A phenylalanine, the second of an adjacent pair in a helix near the N-terminus, marked this site on Coxiella IscU, a scaffold protein for iron–sulfur cluster assembly. The binder was a nanobody (VHH) of 119 residues. All structures and binding effects described here came from computation, and none was measured.

Target sequence: MQYSKEVLHYFFENVHAGELDKDDPHVRYGEIATSTEGHLFRLYLRCQNDIITEAKFQAYGSVVATAACEYVCRWAEGKTFDEANHLDSDQIQKALNLSSLQVHAALLIERLWKKTLCF

Starting nanobody: QVQLVESGGGLVQAGGSLRLSCAASGYTFSTFSMGWYRQAPGKERELVAGIGSRGINIYYADSVKGRFTISRDNAKNTVYLQMNSLKPEDTAVYYCAAWDSRSIDPEYWGQGTQVTVSS

Predicted structure:
């Protein structure tokens, strides 16, 4: 399987890897686990005045899904909830230049994203 | 000014081992992601292994998983590729490469070191 230059960039440079205090009332938390592969992804968004001020993630899974988490975190910092609510798998696919065989990872992270925003 | 110098290539029998080294100079090594690419005659250059700046995220091409190990020593500004159970199909010129966190493409390349695996 071949990864785009964009996927490798986001995978190697995980500047948003980490966590926030999910018990903080300003922090939204989401988690997705895959039972078949044992993969686990967590996402934390600190939100103040309807703006995402800080994003962190923890990823234990595929290269593409890890890269997608980092991309989403970089993109989301500074966004309003209205802007953030428009993120979808198509945006992730385009930003990471994903092949059709890699679309599953973008769909997984979109689901995680929507779960985290609804927290 | 950044220079990458590979060493450790050579001729080896199938099933043997080699260790490649890439010494970096002229910059702060700890801020770069590092990788090993290879190019066999008539083929495109491919990423074989990569390691993030903090040494946490590691990538291997499927063709080398379980046989090759990438590592880095930030005190010595050196990245290594331990190649075990070598096969004739591993015959290629191996290149060390470095990514700045701002760049999708590798910014710096070594001159390459030849690895030849005889059957």
């Amino acid at each position: 399987m071949q990864y785009s230059k964009e996927v490798l960039h986001y995978f190697f440079e995980n500047v948003h890897a980490g966590e926030l205090d999910k018990d903080d009332p300003h922090v939204r938390y989401g988690e997705i686990a895959t039972s078949t592969e044992g993969h686990l992804f967590r996402l934390y968004l600190r939100c103040q005045n309807d703006i995402i001020t800080e994003a962190k993630f923890q990823a234990y899974g595929s290269v593409v899904a890890t890269a997608a988490c980092e991309y989403v975190c970089r993109w989301a910092e500074g966004k309003t909830f209205d802007e953030a609510n428009h993120l979808d798998s198509d945006q992730i696919q385009k930003a990471l230049n994903l092949s059709s065989l890699q679309v599953h990872a973008a769909l997984l992270i979109e689901r995680l994203w929507k779960k985290t925003l609804c927290f | 000014q950044v220079q990458l110098v590979e060493s450790g290539g050579g001729l080896v029998q199938a099933g043997g081992s080699l260790r490649l080294s890439c010494a970096a100079s002229g910059y702060t090594f700890s801020t770069f992601s590092m990788g090993w690419y290879r190019q066999a005659p008539g083929k495109e250059r491919e990423l074989v292994a990569g390691i993030g700046s903090r040494g946490i995220n590691i990538y291997y091409a499927d063709s080398v998983k379980g046989r090759f190990t990438i590592s880095r020593d930030n005190a010595k500004n050196t990245v290594y590729l331990q190649m075990n159970s070598l096969k004739p199909e591993d015959t290629a010129v191996y290149y060390c490469a470095a990514w700045d966190s701002r760049s999708i493409d590798p910014e710096y390349w070594g001159q390459g070191t030849q690895v030849t695996v005889s059957s």

Residues are numbered sequentially along each chain, not by an antibody scheme. At the start, the binder's CDR2 met the target's Tyr3, Phe11, Phe12 and Asn14, while CDR3 lay along the target's Lys5, Glu6, His9 and Glu13. Every mutation was made in the binder, on the running best, which was initially the starting nanobody.

## Candidate 1: Trp99Arg

The Trp99Arg variant was predicted to be a weaker binder than the running best. Trp99, in CDR3, had only grazed the target's Phe12. With a flexible cation in place of the indole, the binder could not be placed reliably. So faint an original contact did little to explain the loss.

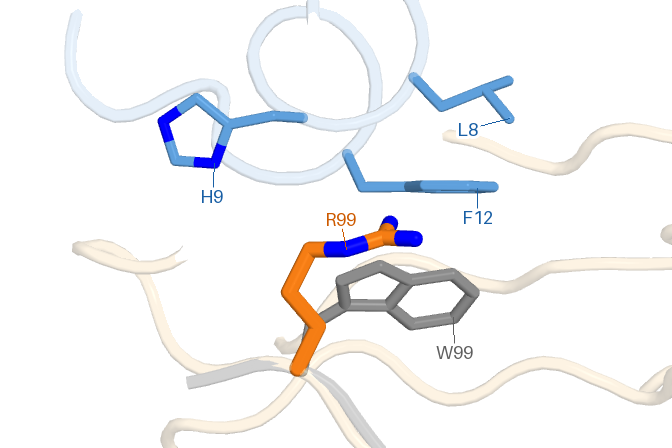
Trp99Arg near the target's Leu8, His9 and Phe12, with the old side chain gray, the new one orange and target residues blue. Throughout, dashed lines are the polar contacts of just the one model drawn; a bond that most other predictions lack is treated as absent in the text.

## Candidate 2: Asn57Ser

When Asn57Ser was modeled, the complex was destabilized. Asn57, in CDR2, had rested against the target's Phe11 and hydrogen-bonded to its backbone and to Asn14. The serine variant gave no dependable pose. The shorter side chain may have reached those partners less easily in this background.

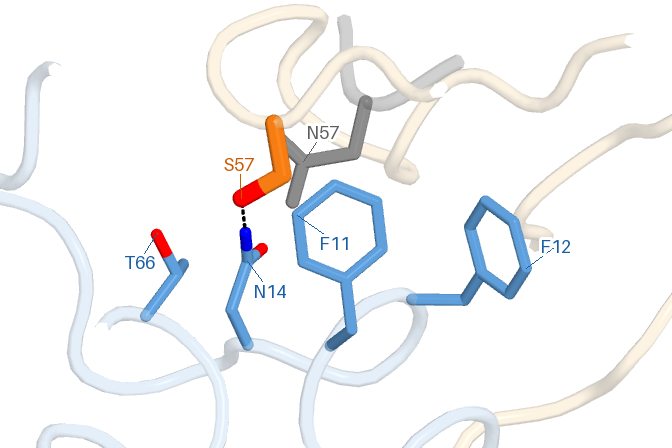
Asn57Ser with the target's Phe11, Phe12, Asn14 and Thr66.

## Candidate 3: Asn57Ser/Trp99Arg/Ser103Asn

Entry — Asn57Ser/Trp99Arg/Ser103Asn, binder against the target: a predicted improvement on the running best. Ser57 kept the hydrogen bonds to the target's Phe11 backbone and Asn14, and now leaned on Phe12. Arg99 lay against the target's Leu8, while position 103 in CDR3 gave up its backbone hydrogen bond to the target's His9.

Elsewhere, the binder's Tyr59 gained contact with the target's Phe11 and Val63, its Ser33 lost a hydrogen bond to Glu13, and its Leu47 left Leu8. Two of these mutations had been setbacks alone, so their effects apparently depended on context, and none could be credited singly. All three were carried forward.

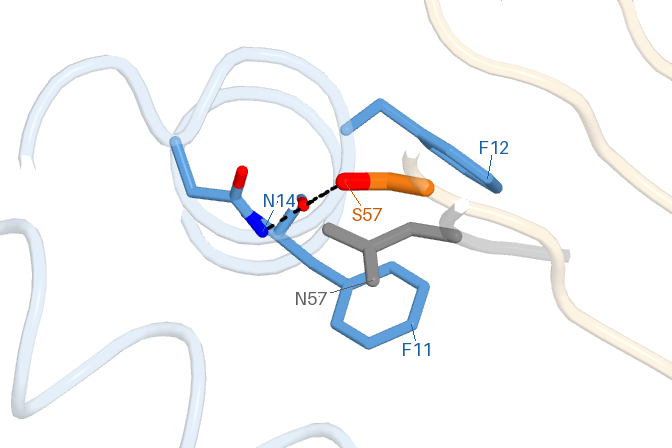
Asn57Ser with the target's Phe11, Phe12 and Asn14.

## Candidate 4: Gly50Ile

After Gly50Ile, the binder was expected to bind much more loosely. Gly50, in CDR2, had sat at the edge of contact with the target's Phe12. Isoleucine might have added hydrophobic surface there, but no reliable complex emerged, suggesting too little room for it.

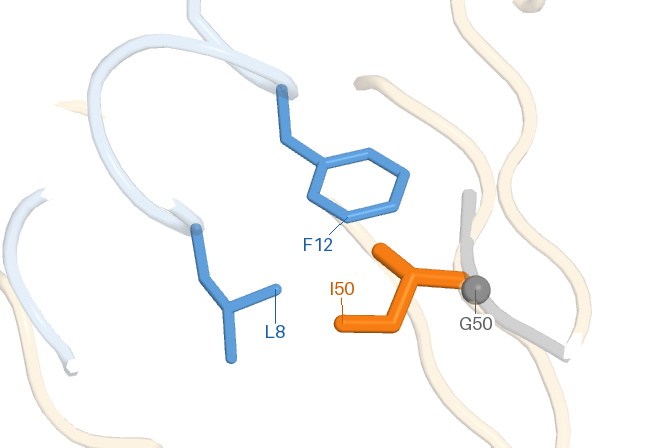
Gly50Ile beside the target's Leu8 and Phe12.

## Candidate 5: Ile104Glu

The Ile104Glu variant was predicted to be a far weaker binder than the running best. Ile104, in CDR3, had nestled against the target's Lys5, Glu6 and His9, and the glutamate left the pose uncertain. It probably sacrificed nonpolar contact with those side chains and brought a like charge near Glu6, outweighing any attraction to Lys5.

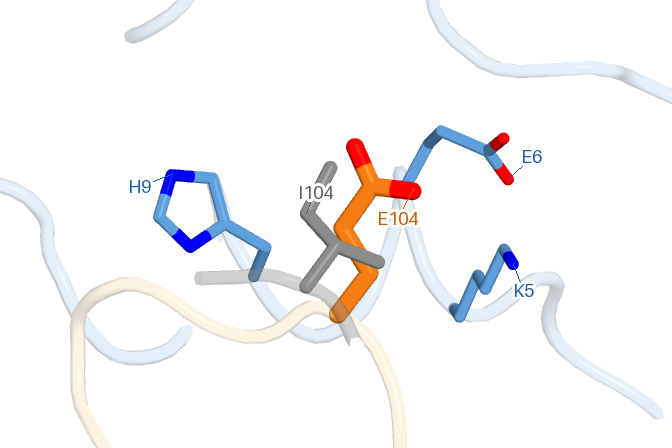
Ile104Glu with the target's Lys5, Glu6 and His9.

## Candidate 6: Ser101Met

When Ser101Met was modeled, the complex was destabilized. In the running best, Ser101 of CDR3 lay against the target's Glu13 and hydrogen-bonded through its own backbone to His9. Methionine yielded no trustworthy placement, perhaps because a longer side chain kept the loop from approaching the helix.

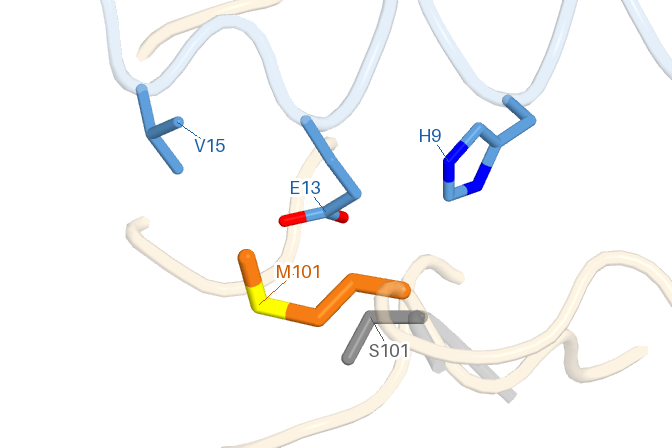
Ser101Met near the target's His9, Glu13 and Val15.

## Candidate 7: Gly50Leu

Entry — Gly50Leu, binder against the target: a large predicted regression from the running best. The glycine's marginal contact with the target's Phe12 again gave way to an unresolved pose. Leucine branches farther from the backbone than isoleucine, so the difficulty seemed to extend beyond β-branching.

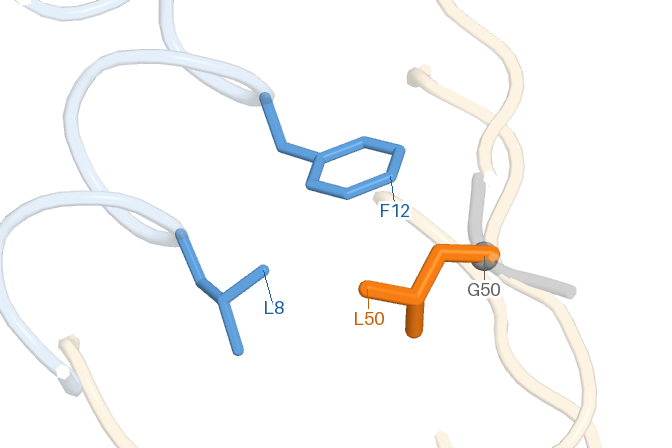
Gly50Leu beside the target's Leu8 and Phe12.

## Candidate 8: Ser53His/Ile58Tyr/Asp105Asn

After Ser53His/Ile58Tyr/Asp105Asn, the binder was expected to bind much more loosely. In CDR2, Ser53 had hydrogen-bonded to the target's Glu13 through both backbone and side chain, and Ile58 had brushed Phe11. In CDR3, Asp105 had formed a salt bridge with the target's Lys5.

The variant could not be docked with confidence. Neutral asparagine cannot form that salt bridge, and histidine may have crowded Glu13, but the blame could not be divided.

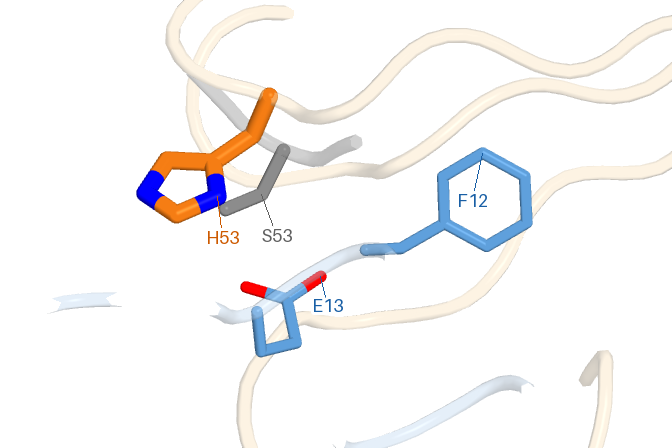
Ser53His with the target's Phe12 and Glu13.

## Candidate 9: Phe32Leu

The Phe32Leu variant was predicted to be a stronger binder than the running best. Neither residue at this CDR1 position made lasting contact with the target. However, the binder's Arg54 gained a hydrogen bond to the target's Asn14 backbone and a contact with Val15, while the binder's Ser33 drew away from Phe12. The smaller side chain may have let the neighboring loops settle differently. Leu32 was carried forward.

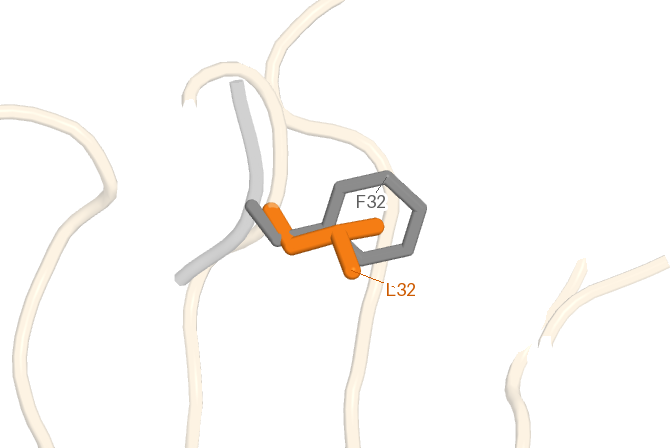
Phe32Leu, with no target residue close enough to be drawn.

## Candidate 10: Arg99Trp

When Arg99Trp was modeled, the complex was strongly destabilized. Arg99 had by then come to rest against the target's Lys5, and restoring the original tryptophan left no credible pose. Arginine had been unfavorable in the starting nanobody, so its value here presumably depended on the other accumulated mutations.

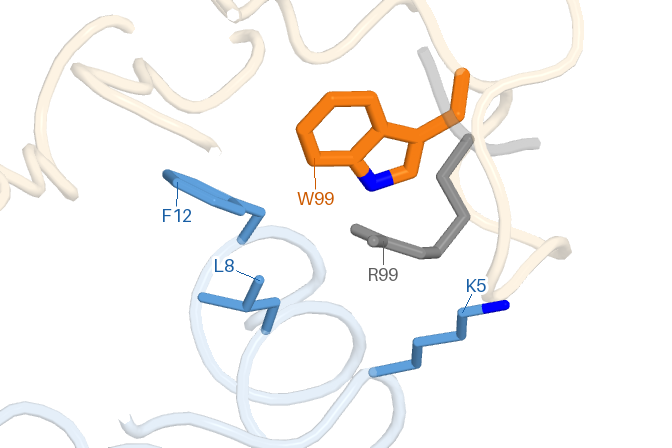
Arg99Trp near the target's Lys5, Leu8 and Phe12.

## Candidate 11: Arg54Tyr

Entry — Arg54Tyr, binder against the target: a large predicted regression from the running best. Arg54, in CDR2, had hydrogen-bonded to the target's Asn14 backbone and lain against Val15. The tyrosine variant's position was uncertain. A rigid ring plausibly lacked arginine's flexible reach toward the backbone of this target loop.

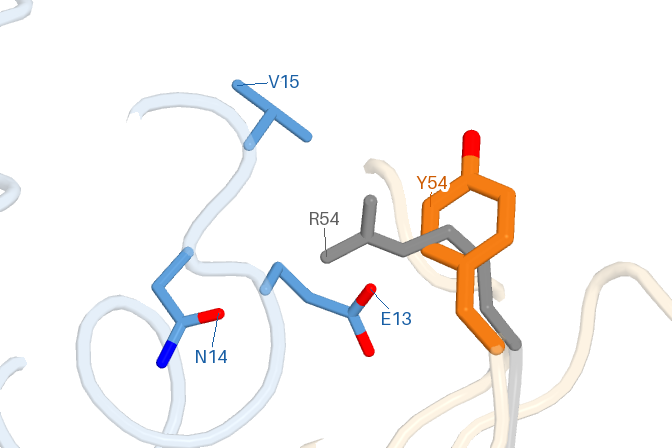
Arg54Tyr with the target's Glu13, Asn14 and Val15.

## Candidate 12: Tyr59Phe

After Tyr59Phe, the binder was expected to bind about as before. Tyr59, in CDR2, had sat against the target's Tyr3, Phe12 and Val63, and phenylalanine kept the same partners. The ring therefore seemed to do the work on this hydrophobic patch, with the hydroxyl adding little. The running best kept its tyrosine.

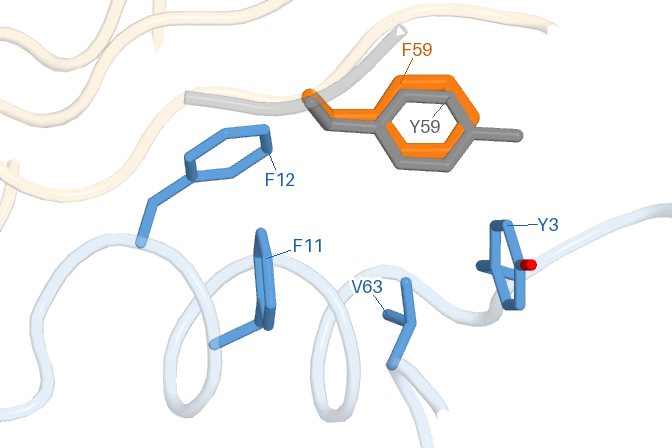
Tyr59Phe among the target's Tyr3, Phe11, Phe12 and Val63.

## Candidate 13: Gly52Ile/Arg54Val/Ser101Ile

The Gly52Ile/Arg54Val/Ser101Ile variant was predicted to be a weaker binder than the running best, and it adopted a different pose. Gly52, in CDR2, had only skimmed the target's Phe12 and Glu13, whereas Ile52 pressed into Tyr3, Leu8, Phe11, Phe12 and Val63. Val54 lost the arginine's hold on the target's Asn14 and Val15, and Ile101 left Glu13 for glancing contact with Gly61 and Val63.

The new hydrophobic contact apparently did not repay what the rearrangement cost, though no single mutation could be held responsible.

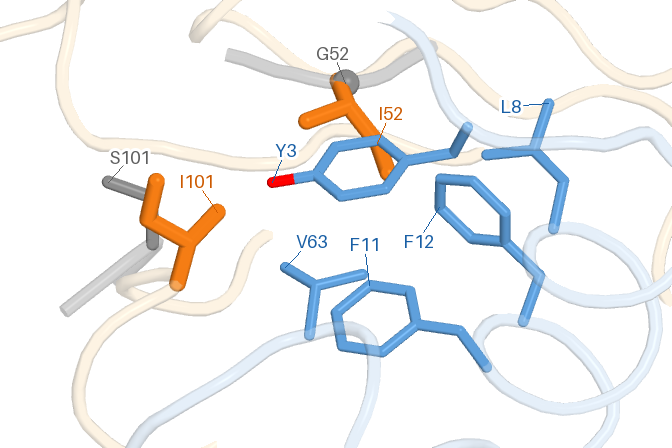
Gly52Ile and Ser101Ile, with the old binder laid onto the new pose, near the target's Tyr3, Leu8, Phe11, Phe12 and Val63.

## Candidate 14: Gly50Gln

When Gly50Gln was modeled, the complex was strongly destabilized. Where glycine had just reached the target's Phe12, glutamine gave no settled arrangement. A polar, flexible side chain thus fared like the hydrophobic ones, which pointed to size more than polarity.

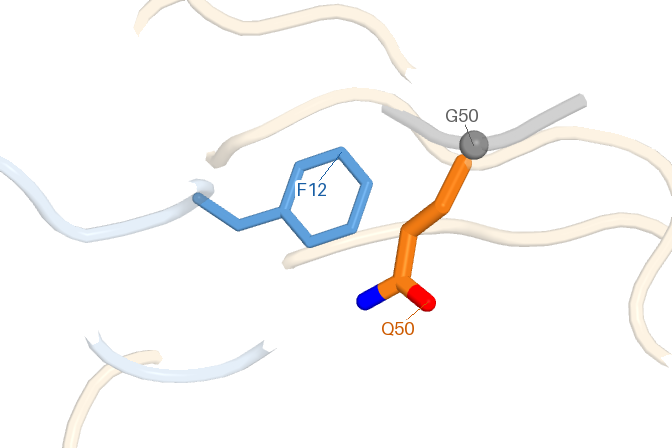
Gly50Gln beside the target's Phe12.

## Candidate 15: Gly50Ala

Entry — Gly50Ala, binder against the target: a large predicted regression from the running best. Even one added methyl group near the target's Phe12 left the binder without a reliable pose. Either the space was extremely tight or the binder needed a backbone geometry that glycine allows, and the contacts could not distinguish these possibilities.

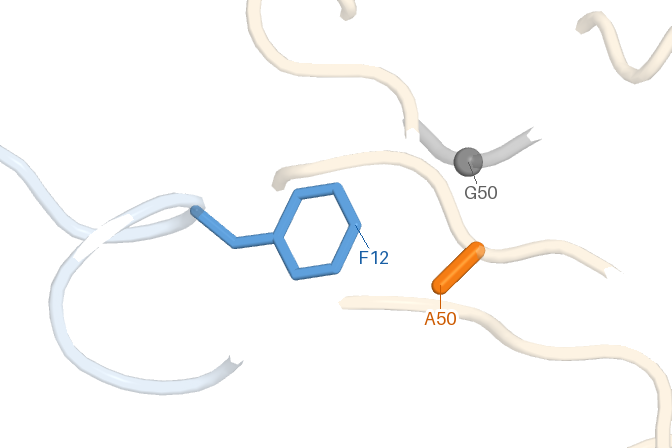
Gly50Ala beside the target's Phe12.

## Candidate 16: Ser101Gln

After Ser101Gln, the binder was expected to bind much more loosely. Ser101 had fitted against the target's Glu13. Glutamine could in principle hydrogen-bond to that carboxylate, yet no convincing complex formed. Together with the methionine result, this suggested that the position needed a small residue.

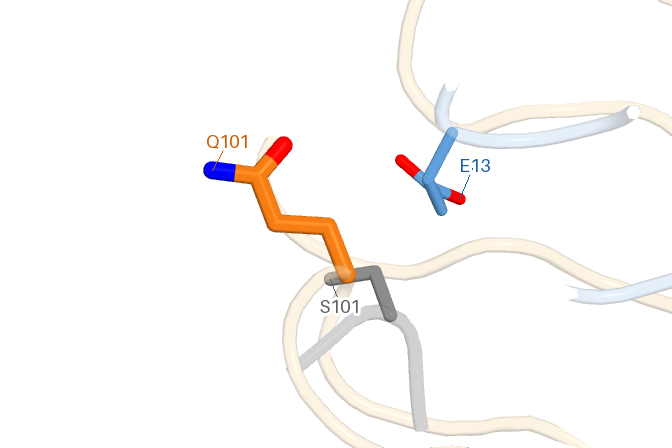
Ser101Gln beside the target's Glu13.

## Candidate 17: Pro106Lys

The Pro106Lys variant was predicted to be a far stronger binder than the running best. Neither proline nor lysine at this CDR3 position stayed in contact with the target, and the only change noted elsewhere was that the binder's Arg54 lost contact with the target's Val15. The contacts did not explain the gain. Removing proline's backbone constraint may have helped the binder's adjacent Ile104 and Asp105 sit against the helix. Lys106 was carried forward.

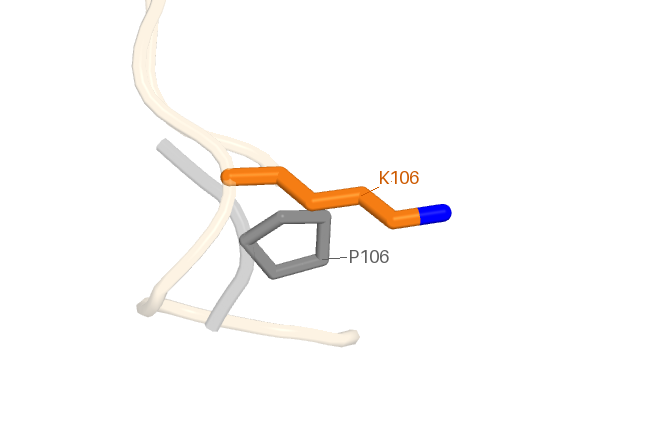
Pro106Lys, with no target residue near enough to be drawn.

## Candidate 18: Tyr59Arg

When Tyr59Arg was modeled, the complex was strongly destabilized. Tyr59 had by then been resting on the target's Phe11, Phe12 and Val63. Arginine kept those partners and added a hydrogen bond to the target's Gly61 backbone. Since phenylalanine had been tolerated, the likely costs were losing the aromatic ring and placing a charge on a hydrophobic patch.

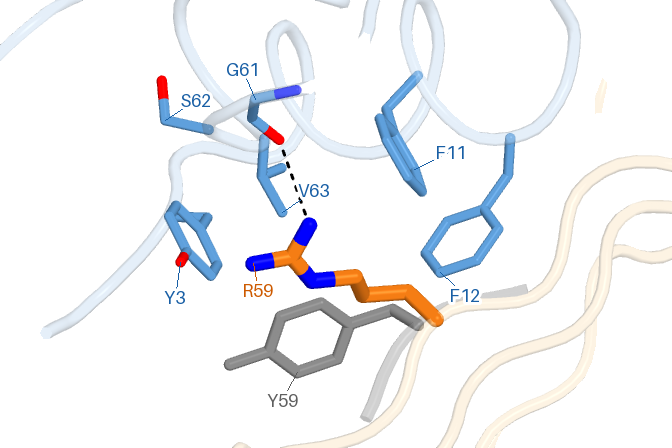
Tyr59Arg with the target's Tyr3, Phe11, Phe12, Gly61, Ser62 and Val63.

## Candidate 19: Ser53Tyr

Entry — Ser53Tyr, binder against the target: a large predicted regression from the running best. Ser53 had hydrogen-bonded to the target's Glu13 through its backbone and hydroxyl. Tyrosine still touched Glu13 but kept neither bond. Its bulk probably held the carboxylate away from the binder's backbone, consistent with the poor showing of the candidate containing His53.

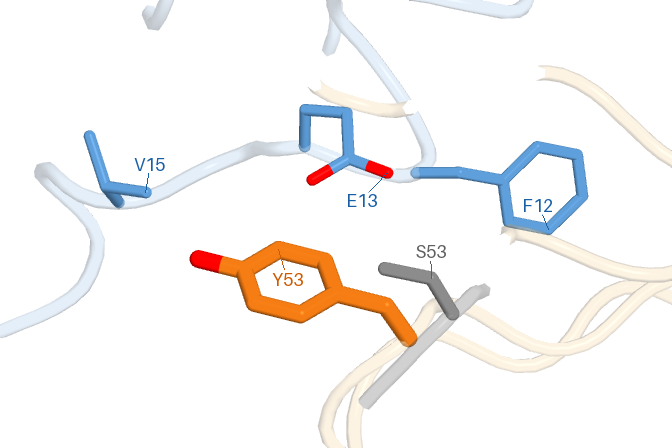
Ser53Tyr with the target's Phe12, Glu13 and Val15.

## The final design and what the predictions favored

The best design came from candidate 17 and carried Phe32Leu/Asn57Ser/Trp99Arg/Ser103Asn/Pro106Lys. It was predicted to bind far better than the starting nanobody, with a confidently modeled interface.

Final nanobody: QVQLVESGGGLVQAGGSLRLSCAASGYTFSTLSMGWYRQAPGKERELVAGIGSRGISIYYADSVKGRFTISRDNAKNTVYLQMNSLKPEDTAVYYCAARDSRNIDKEYWGQGTQVTVSS

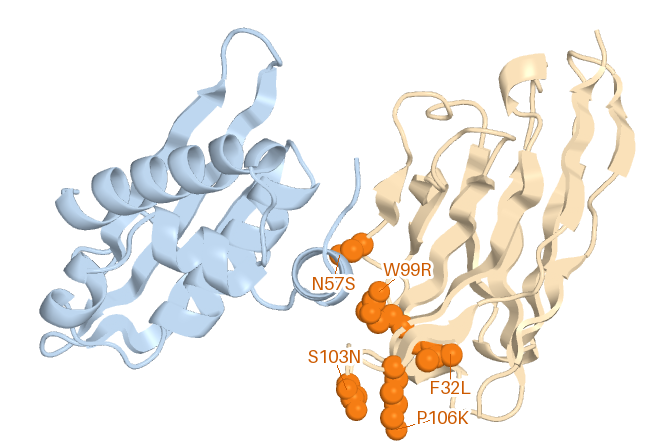
The whole final complex, with the target pale blue, the binder pale orange and side chains that differ from the start as orange spheres.

The predictions favored an aromatic ring, tyrosine or phenylalanine, at binder position 59, covering the target's Phe11, Phe12 and Val63. Beside it they favored polar CDR2 residues: compact Ser53 bonded to the target's Glu13, long Arg54 to the Asn14 backbone, and Ser57 to Asn14 and the Phe11 backbone.

Along the target helix, they favored small Ser101 against Glu13 and hydrophobic Ile104 against Lys5, Glu6 and His9. Asp105 retained its salt bridge to the target's Lys5, though it was never changed alone, and the backbone of the binder's framework Arg45 bonded to the target's Gln2. Ser57 and Arg99, the latter against Lys5, were favored only in the company of other mutations. Away from direct contact, Leu32 and especially Lys106 improved predicted binding.

The predictions argued against every side chain tried in place of the binder's Gly50, against bulk at 53 or 101, and against tyrosine at 54, arginine at 59 or glutamate at 104. Overall, they favored an aromatic ring on the target's phenylalanine pair, bordered by hydrogen bonds, with small residues wherever the binder approached the helix closely.